# Editing a minibinder against the regulator MhqR

The starting design is a 94-residue, three-helix minibinder that rests mainly on helices of its target, the HTH-type transcriptional regulator MhqR from Roseovarius. Every structure and effect on binding described here is computed, not measured.

Target sequence: MSRTPQNLSAWQVLSRTHRRLQSHLDSALKAEGLPPLDVLDALAALDAGTDGQTAKSLEGRLMLPQYGVSRLLDRMEKDGLIRRVADASDKRLKHVHLTETGRATLAAMVQTRDAALDAFLAPRAKPGQLDRITDLLSLLDQDLSEPTSG

Starting binder: DDERRRRENIEALRELIEDAKEEYEEIKGNPDMSPAEKAGYRLFLQILAEILIVVIVVLINNPKATEEERRELRELLGEAIEVEDELEEEEERQ

This is the structural model for those sequences.
Amino acid sequence: MSRTPQNLSAWQVLSRTHRRLQSHLDSALKAEGLPPLDVLDALAALDAGTDGQTAKSLEGRLMLPQYGVSRLLDRMEKDGLIRRVADASDKRLKHVHLTETGRATLAAMVQTRDAALDAFLAPRAKPGQLDRITDLLSLLDQDLSEPTSG
Amino acid sequence: DDERRRRENIEALRELIEDAKEEYEEIKGNPDMSPAEKAGYRLFLQILAEILIVVIVVLINNPKATEEERRELRELLGEAIEVEDELEEEEERQ
């Protein structure tokens, strides 16, 4: 294969890997009546951050397309997981807060995700294999975190 | 140092690919494994092979890598792709 198709294949593989992992975990969450993984990511980001962070701040932390974050937040608010409050000085600016239902949902989702990962990996991964994979994946995280400024 | 670390990464990739091949051979045609067990292992190996492919491509493009290292990485890339291709063929037979 030429080098150009190889680089394109790497992008496609990364996208496919993400979809496979997300689909597997989404199935486990759905089996427990819980929202999909992108909701978990948003809830976790809200729980880890300053209460009342803006939707714009959350977009940067989730690494999702802007339109996708907006639709996600709309759905989460409809489901009672978050509450959005207009900024006192700029009503177009919204601050996002976890509800008690959102916190409880996050806790259940984390437990379900962790159990699903353990049930999937423990019987299949050889000793030391996951640690080695994690070390190699850290190389990608460092490389992809580099600024794109030239 | 940096060369030693690059060699260690290549050896880790080689070991992971060898593990993936061995695991694939264990599920291939195994009458004692249920279809659900085989599907679970296939998904695991698909994810593993895909992670390896991405890591290897990143390492091939490292400007500090020697041509010898790049040649070894290209061989490993071919092996990882072969594993993924075989897993896709098995999925179609299911």

Binder helix 2 lays F44, I47, I51 and V54 along a hydrophobic surface that includes the target's V13, L21, F120 and I133. Helix 1 sets acidic residues beside target K126 and R132, while helix 3 reaches target R16.

Each variant is made from, and compared with, the best design so far, called the template. Residues belong to the binder unless marked as the target's.

## 1. What does L43→K/I51→L do?

L43 lies against target R20, H24 and F120, and I51 against target I133 and L137.

Prediction: The variant is a poorer predicted binder, with no reliable pose. Lysine may be unwelcome near target R20, though reshaping position 51 could also matter.

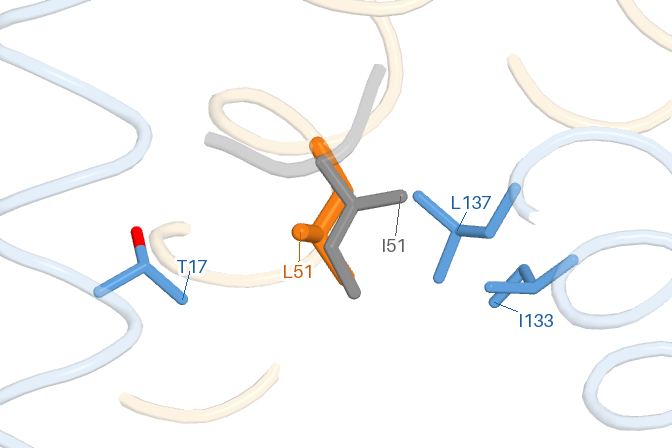
I51→L near target T17, I133 and L137, with the old side chain gray, the new one orange and target residues blue. The close-ups each come from a single predicted structure, whose polar contacts are dashed; only those that persist from model to model count as bonds in the text.

## 2. How does E50→Y/E84→R fare?

E50 forms salt bridges with target R16 and R20 and hydrogen-bonds to target T17. E84 also pairs with target R16.

Prediction: Modelled binding is poorer, and the binder's placement is uncertain. Removing acids and adding a positive charge probably suits this arginine-rich patch badly.

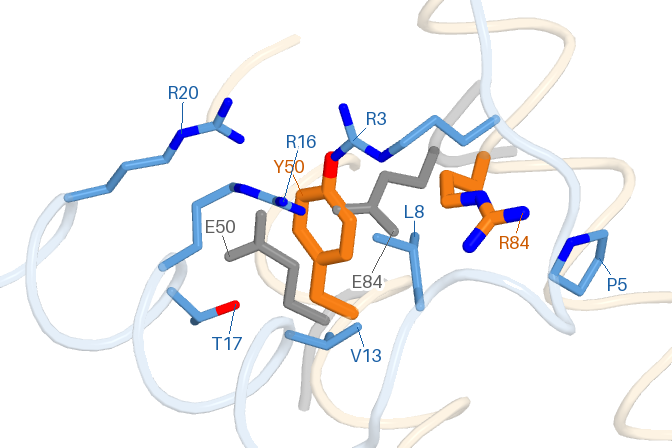
E50→Y/E84→R with target residues including R16, T17 and R20.

## 3. What follows from E22→G/E84→K?

E22 makes a salt bridge with target K126, as E84 does with target R16.

Prediction: Computed binding is about the same, so the template stays. Both bridges vanish and K84 sits near a like charge, target R16. New contacts may compensate: G40's backbone hydrogen-bonds to target R124, and N61 touches target R3.

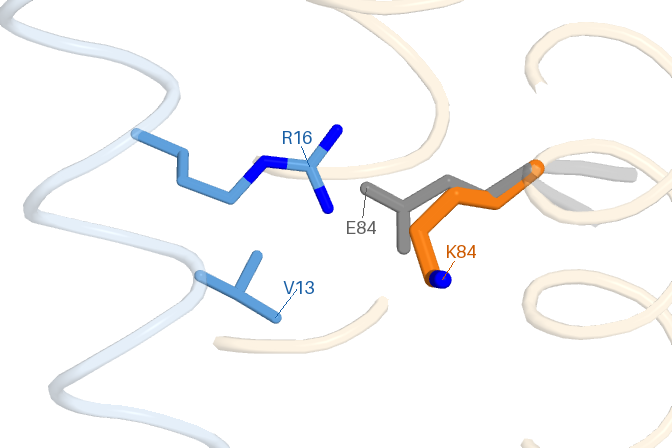
E84→K beside target V13 and R16.

## 4. What about E23→R/Y41→P/V57→K/V58→F?

E23 touches target K126, and Y41 meets target R124 and the backbone of target P123. V57 contacts target A10, and V58 target L140 and D143.

Prediction: This is a far poorer predicted binder, lacking a dependable pose. Proline could disrupt helix 2, and the added charge or bulk may fit badly, but no edit is isolated.

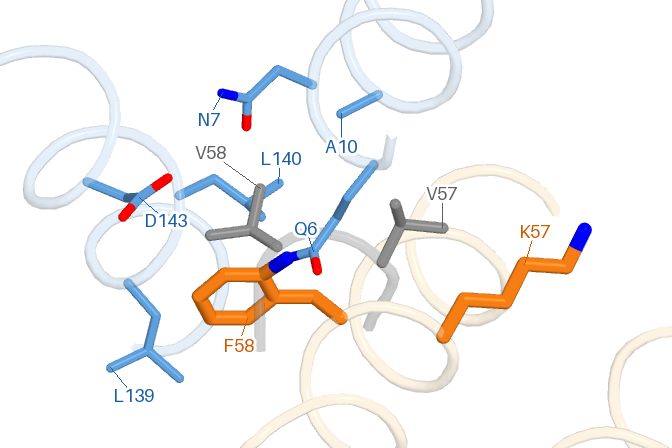
V57→K/V58→F with target residues including A10, L140 and D143.

## 5. How does Y41→R/E50→M compare?

Y41 leans on target R124, while E50 bridges target R16 and R20.

Prediction: A poorer predicted binder results, with its position unresolved. Methionine cannot form E50's salt bridges, and R41 may repel target R124; either could contribute.

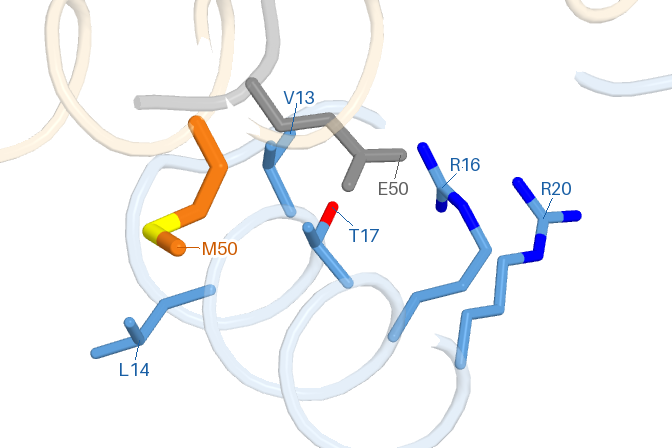
E50→M among target V13, L14, R16, T17 and R20.

## 6. What happens with D19→S/L48→Y?

D19 pairs with target K126, and L48 rests on target I133.

Prediction: Expected binding is poorer, and no clear pose emerges. Serine gives up a charge pair, and tyrosine may be too large for leucine's place.

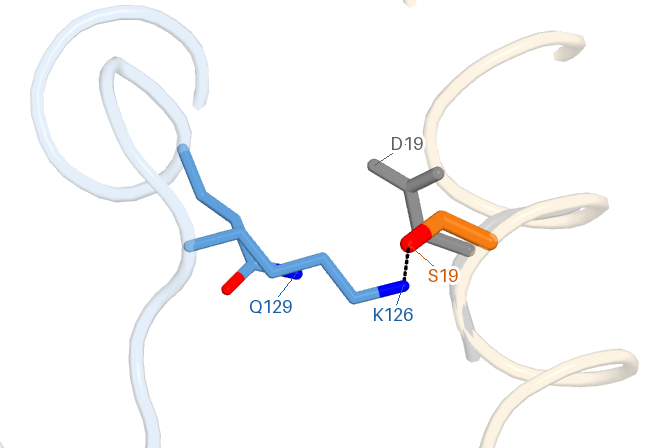
D19→S near target K126 and Q129.

## 7. What does F44→Y/Q46→I do?

F44 nestles among target F120, L121, R124 and A125. Q46 hydrogen-bonds to target R20.

Prediction: The variant is a better predicted binder and becomes the template. Y44 keeps the ring's contacts and adds a hydrogen bond to target Q129, while I46 touches target R20 without one. G40 now hydrogen-bonds to target R124, and Y41's bond shifts to that residue's backbone. Tyrosine's hydroxyl plausibly suits this patch's polar rim, though either edit could be responsible.

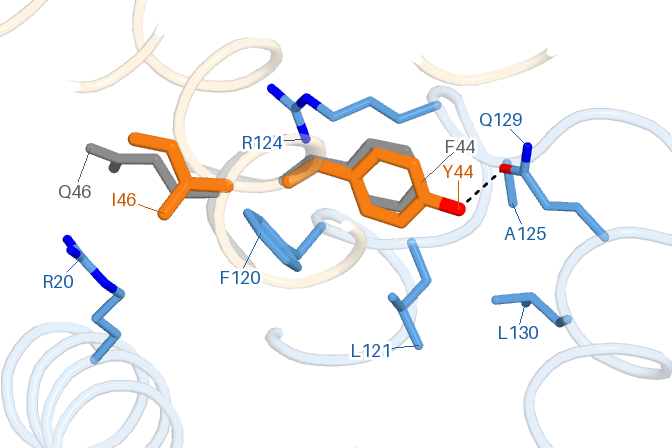
F44→Y/Q46→I with target residues including R20, F120 and Q129.

## 8. How does E26→Q/E82→D fare?

E26 only grazes target K126, and E82 has no lasting contact with the target.

Prediction: Modelled binding hardly moves, and the template is unchanged. Neither new residue engages the target, probably because both are peripheral. Elsewhere, N61 gains a hydrogen bond to target N7.

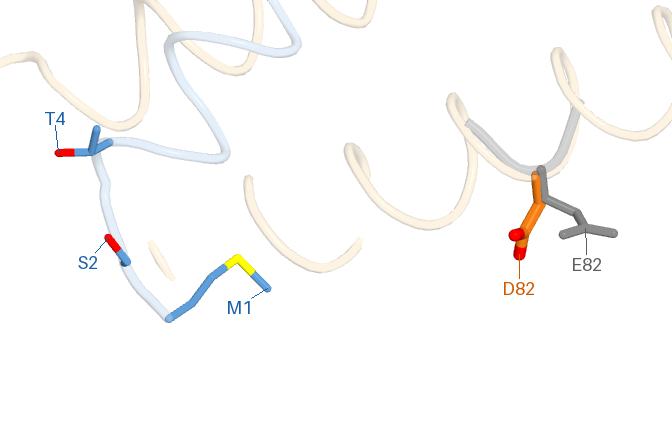
E82→D with target M1, S2 and T4.

## 9. What comes of E23→W/D85→Y?

In this template, E23 touches target K126 and hydrogen-bonds to target Q129. D85 brushes target S2 and R3.

Prediction: The pair makes a poorer predicted binder. W23 still touches target K126 but loses the hydrogen bond, Y85 finds no stable partner, and Y41's bond returns to the backbone of target P123. Swapping acids for large rings near basic residues may be the cost.

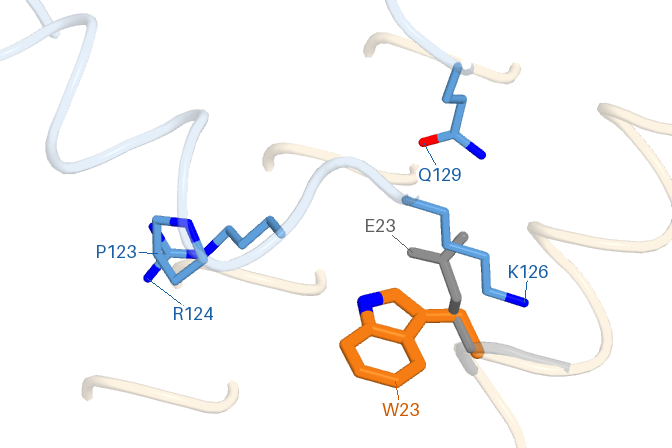
E23→W beside target P123, R124, K126 and Q129.

## 10. What about Y44→L/I47→V/E79→A/E84→D?

Y44 spans target F120 through to Q129, and I47 contacts target R20, L21 and F120. E84 pairs with target R16, while E79 has no regular partner.

Prediction: Computed binding is far poorer, without a trustworthy pose. Smaller side chains at 44 and 47 probably underfill the hydrophobic center, though the other edits may contribute.

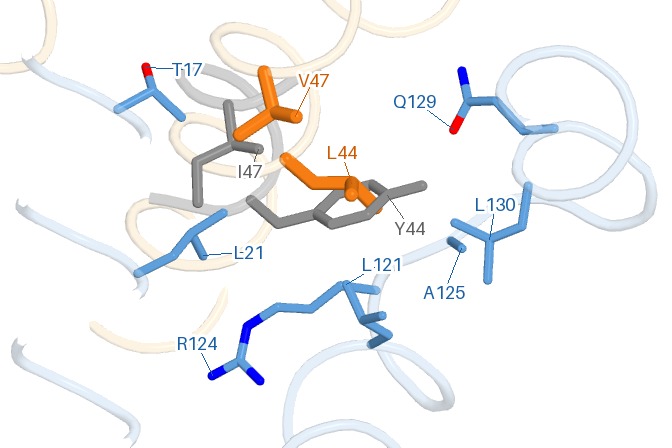
Y44→L/I47→V with target residues including L21, L121 and Q129.

## 11. How does L13→I/E15→A/L16→Q/E50→L compare?

L13 touches target L136, E15 pairs with target R132, and L16 meets target Q129, R132 and I133. E50 bridges target R16 and R20.

Prediction: This variant is a far poorer predicted binder and cannot be placed with confidence. Losing salt bridges while making a packing leucine polar likely weakens both helices' hold.

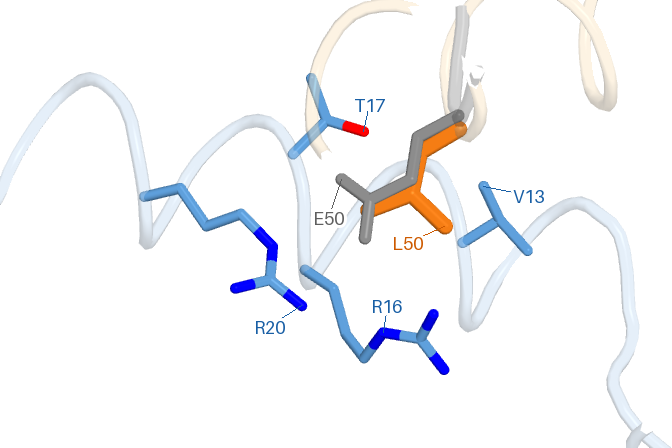
E50→L near target V13, R16, T17 and R20, with the variant overlaid on the template's pose.

## 12. What follows from D1→G/E23→Q/Y41→D/N61→Q?

E23 contacts target K126 and Q129. Y41 lies against target R124 and hydrogen-bonds to its backbone. Neither D1 nor N61 consistently touches the target.

Prediction: The result is a better predicted binder, and all four edits carry forward. D41 forms a salt bridge with target R124, while Q23 keeps the old contacts and adds a hydrogen bond to that arginine's backbone. G1 and Q61 stay unengaged, so the gain probably arises around target R124.

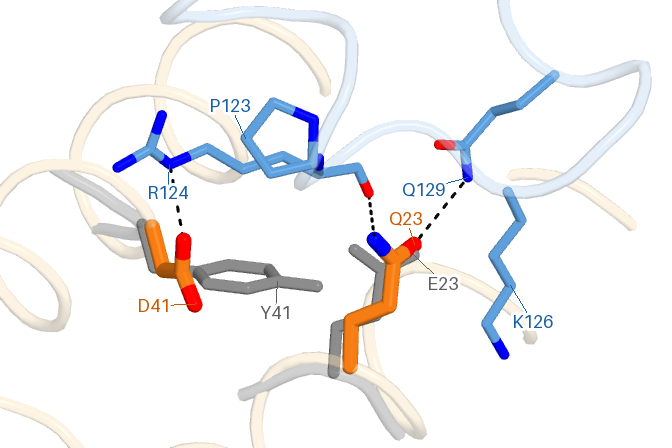
E23→Q/Y41→D beside target P123, R124, K126 and Q129.

## 13. What happens with G40→L/V57→I?

G40's backbone hydrogen-bonds to target R124, and V57 sits on target A10.

Prediction: Together the edits give a better predicted binder, the new template. L40 trades the hydrogen bond for packing against target F120 and R124, and I57 extends to target L8. I81 also reaches target L8, and E84 adds a salt bridge to target R3. Burying more hydrophobic surface is a likely reason.

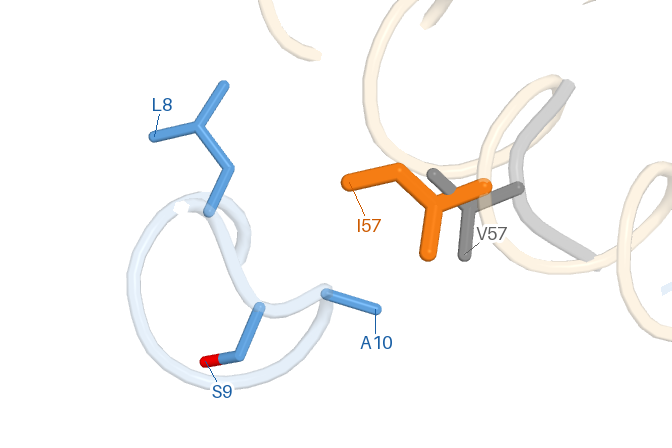
V57→I next to target L8, S9 and A10.

## 14. What does Q23→L/L77→F do?

Q23 touches target K126 and hydrogen-bonds to target Q129 and the backbone of target R124. L77 rests on target P5.

Prediction: It is a comparable predicted binder, so the template stands. L23 loses those contacts, while F77 spreads across target R3, T4, P5 and L8, and I81 lets go of the last two. With further contacts appearing elsewhere, gains and losses may cancel.

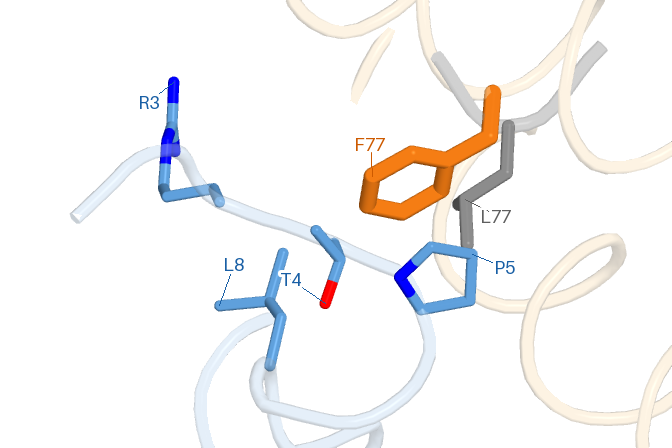
L77→F with target R3, T4, P5 and L8.

## 15. How does V58→N/E84→W fare?

V58 contacts target L140, and E84 bridges target R3 and R16.

Prediction: Expected binding is poorer, and neither edit is kept. N58 adds a hydrogen bond to target D143, and W84 exchanges the salt bridges for contact with target P5. E88 and E91 pick up bridges to target R16 and R20, but I57, L59 and L77 each lose hydrophobic contact, which may outweigh that.

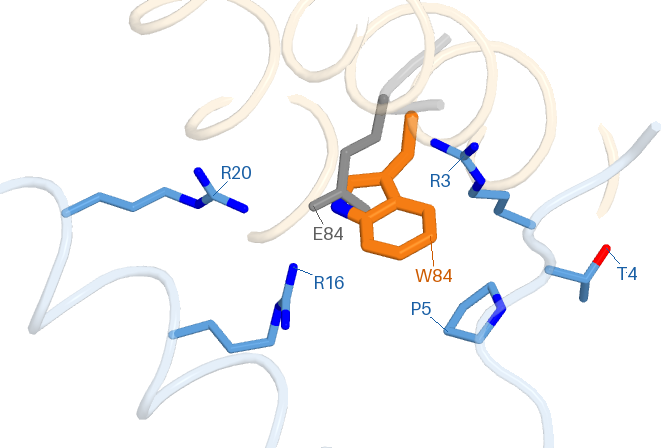
E84→W among target R3, T4, P5, R16 and R20.

## What does MhqR want from a binder?

The best design is variant 13, a far better predicted binder than the start, with a confidently modelled interface. It carries D1→G/E23→Q/G40→L/Y41→D/F44→Y/Q46→I/V57→I/N61→Q.

Final binder: GDERRRRENIEALRELIEDAKEQYEEIKGNPDMSPAEKALDRLYLIILAEILIVVIIVLIQNPKATEEERRELRELLGEAIEVEDELEEEEERQ

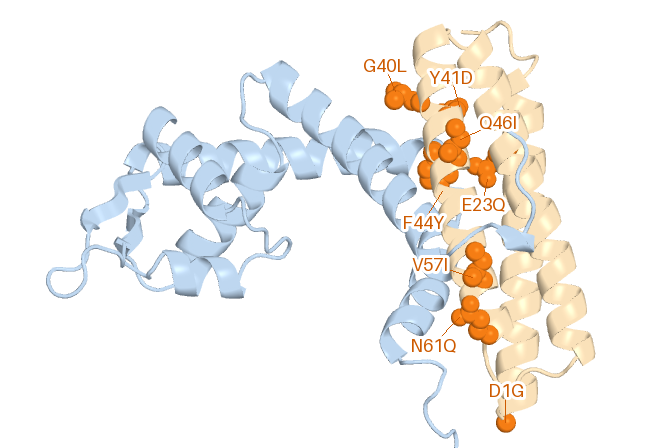
The final complex, with the target pale blue, the binder pale orange and side chains that differ from the start as orange spheres.

Because edits came in groups, preferences at single positions are inferences. The predictions favor a hydrophobic face on helix 2, built on L43, I47, L48, I51, V54 and V58 and extended by L40, I46 and I57. Tyrosine suits position 44, where it both packs and hydrogen-bonds. L13 and L16 add packing from helix 1.

Around that face, they favor acids opposite basic residues: E50 at target R16 and R20, D41 at target R124, and E15 and D19 at target R132 and K126. Every variant replacing E50 has poorer predicted binding, whereas E22 and E84 look more negotiable, at least in the starting design. Glutamine fits position 23 but does not appear essential.

The predictions lean against shrinking the central side chains, putting charged or polar residues in hydrophobic positions, placing proline in helix 2, and trading interface acids for bulky aromatics.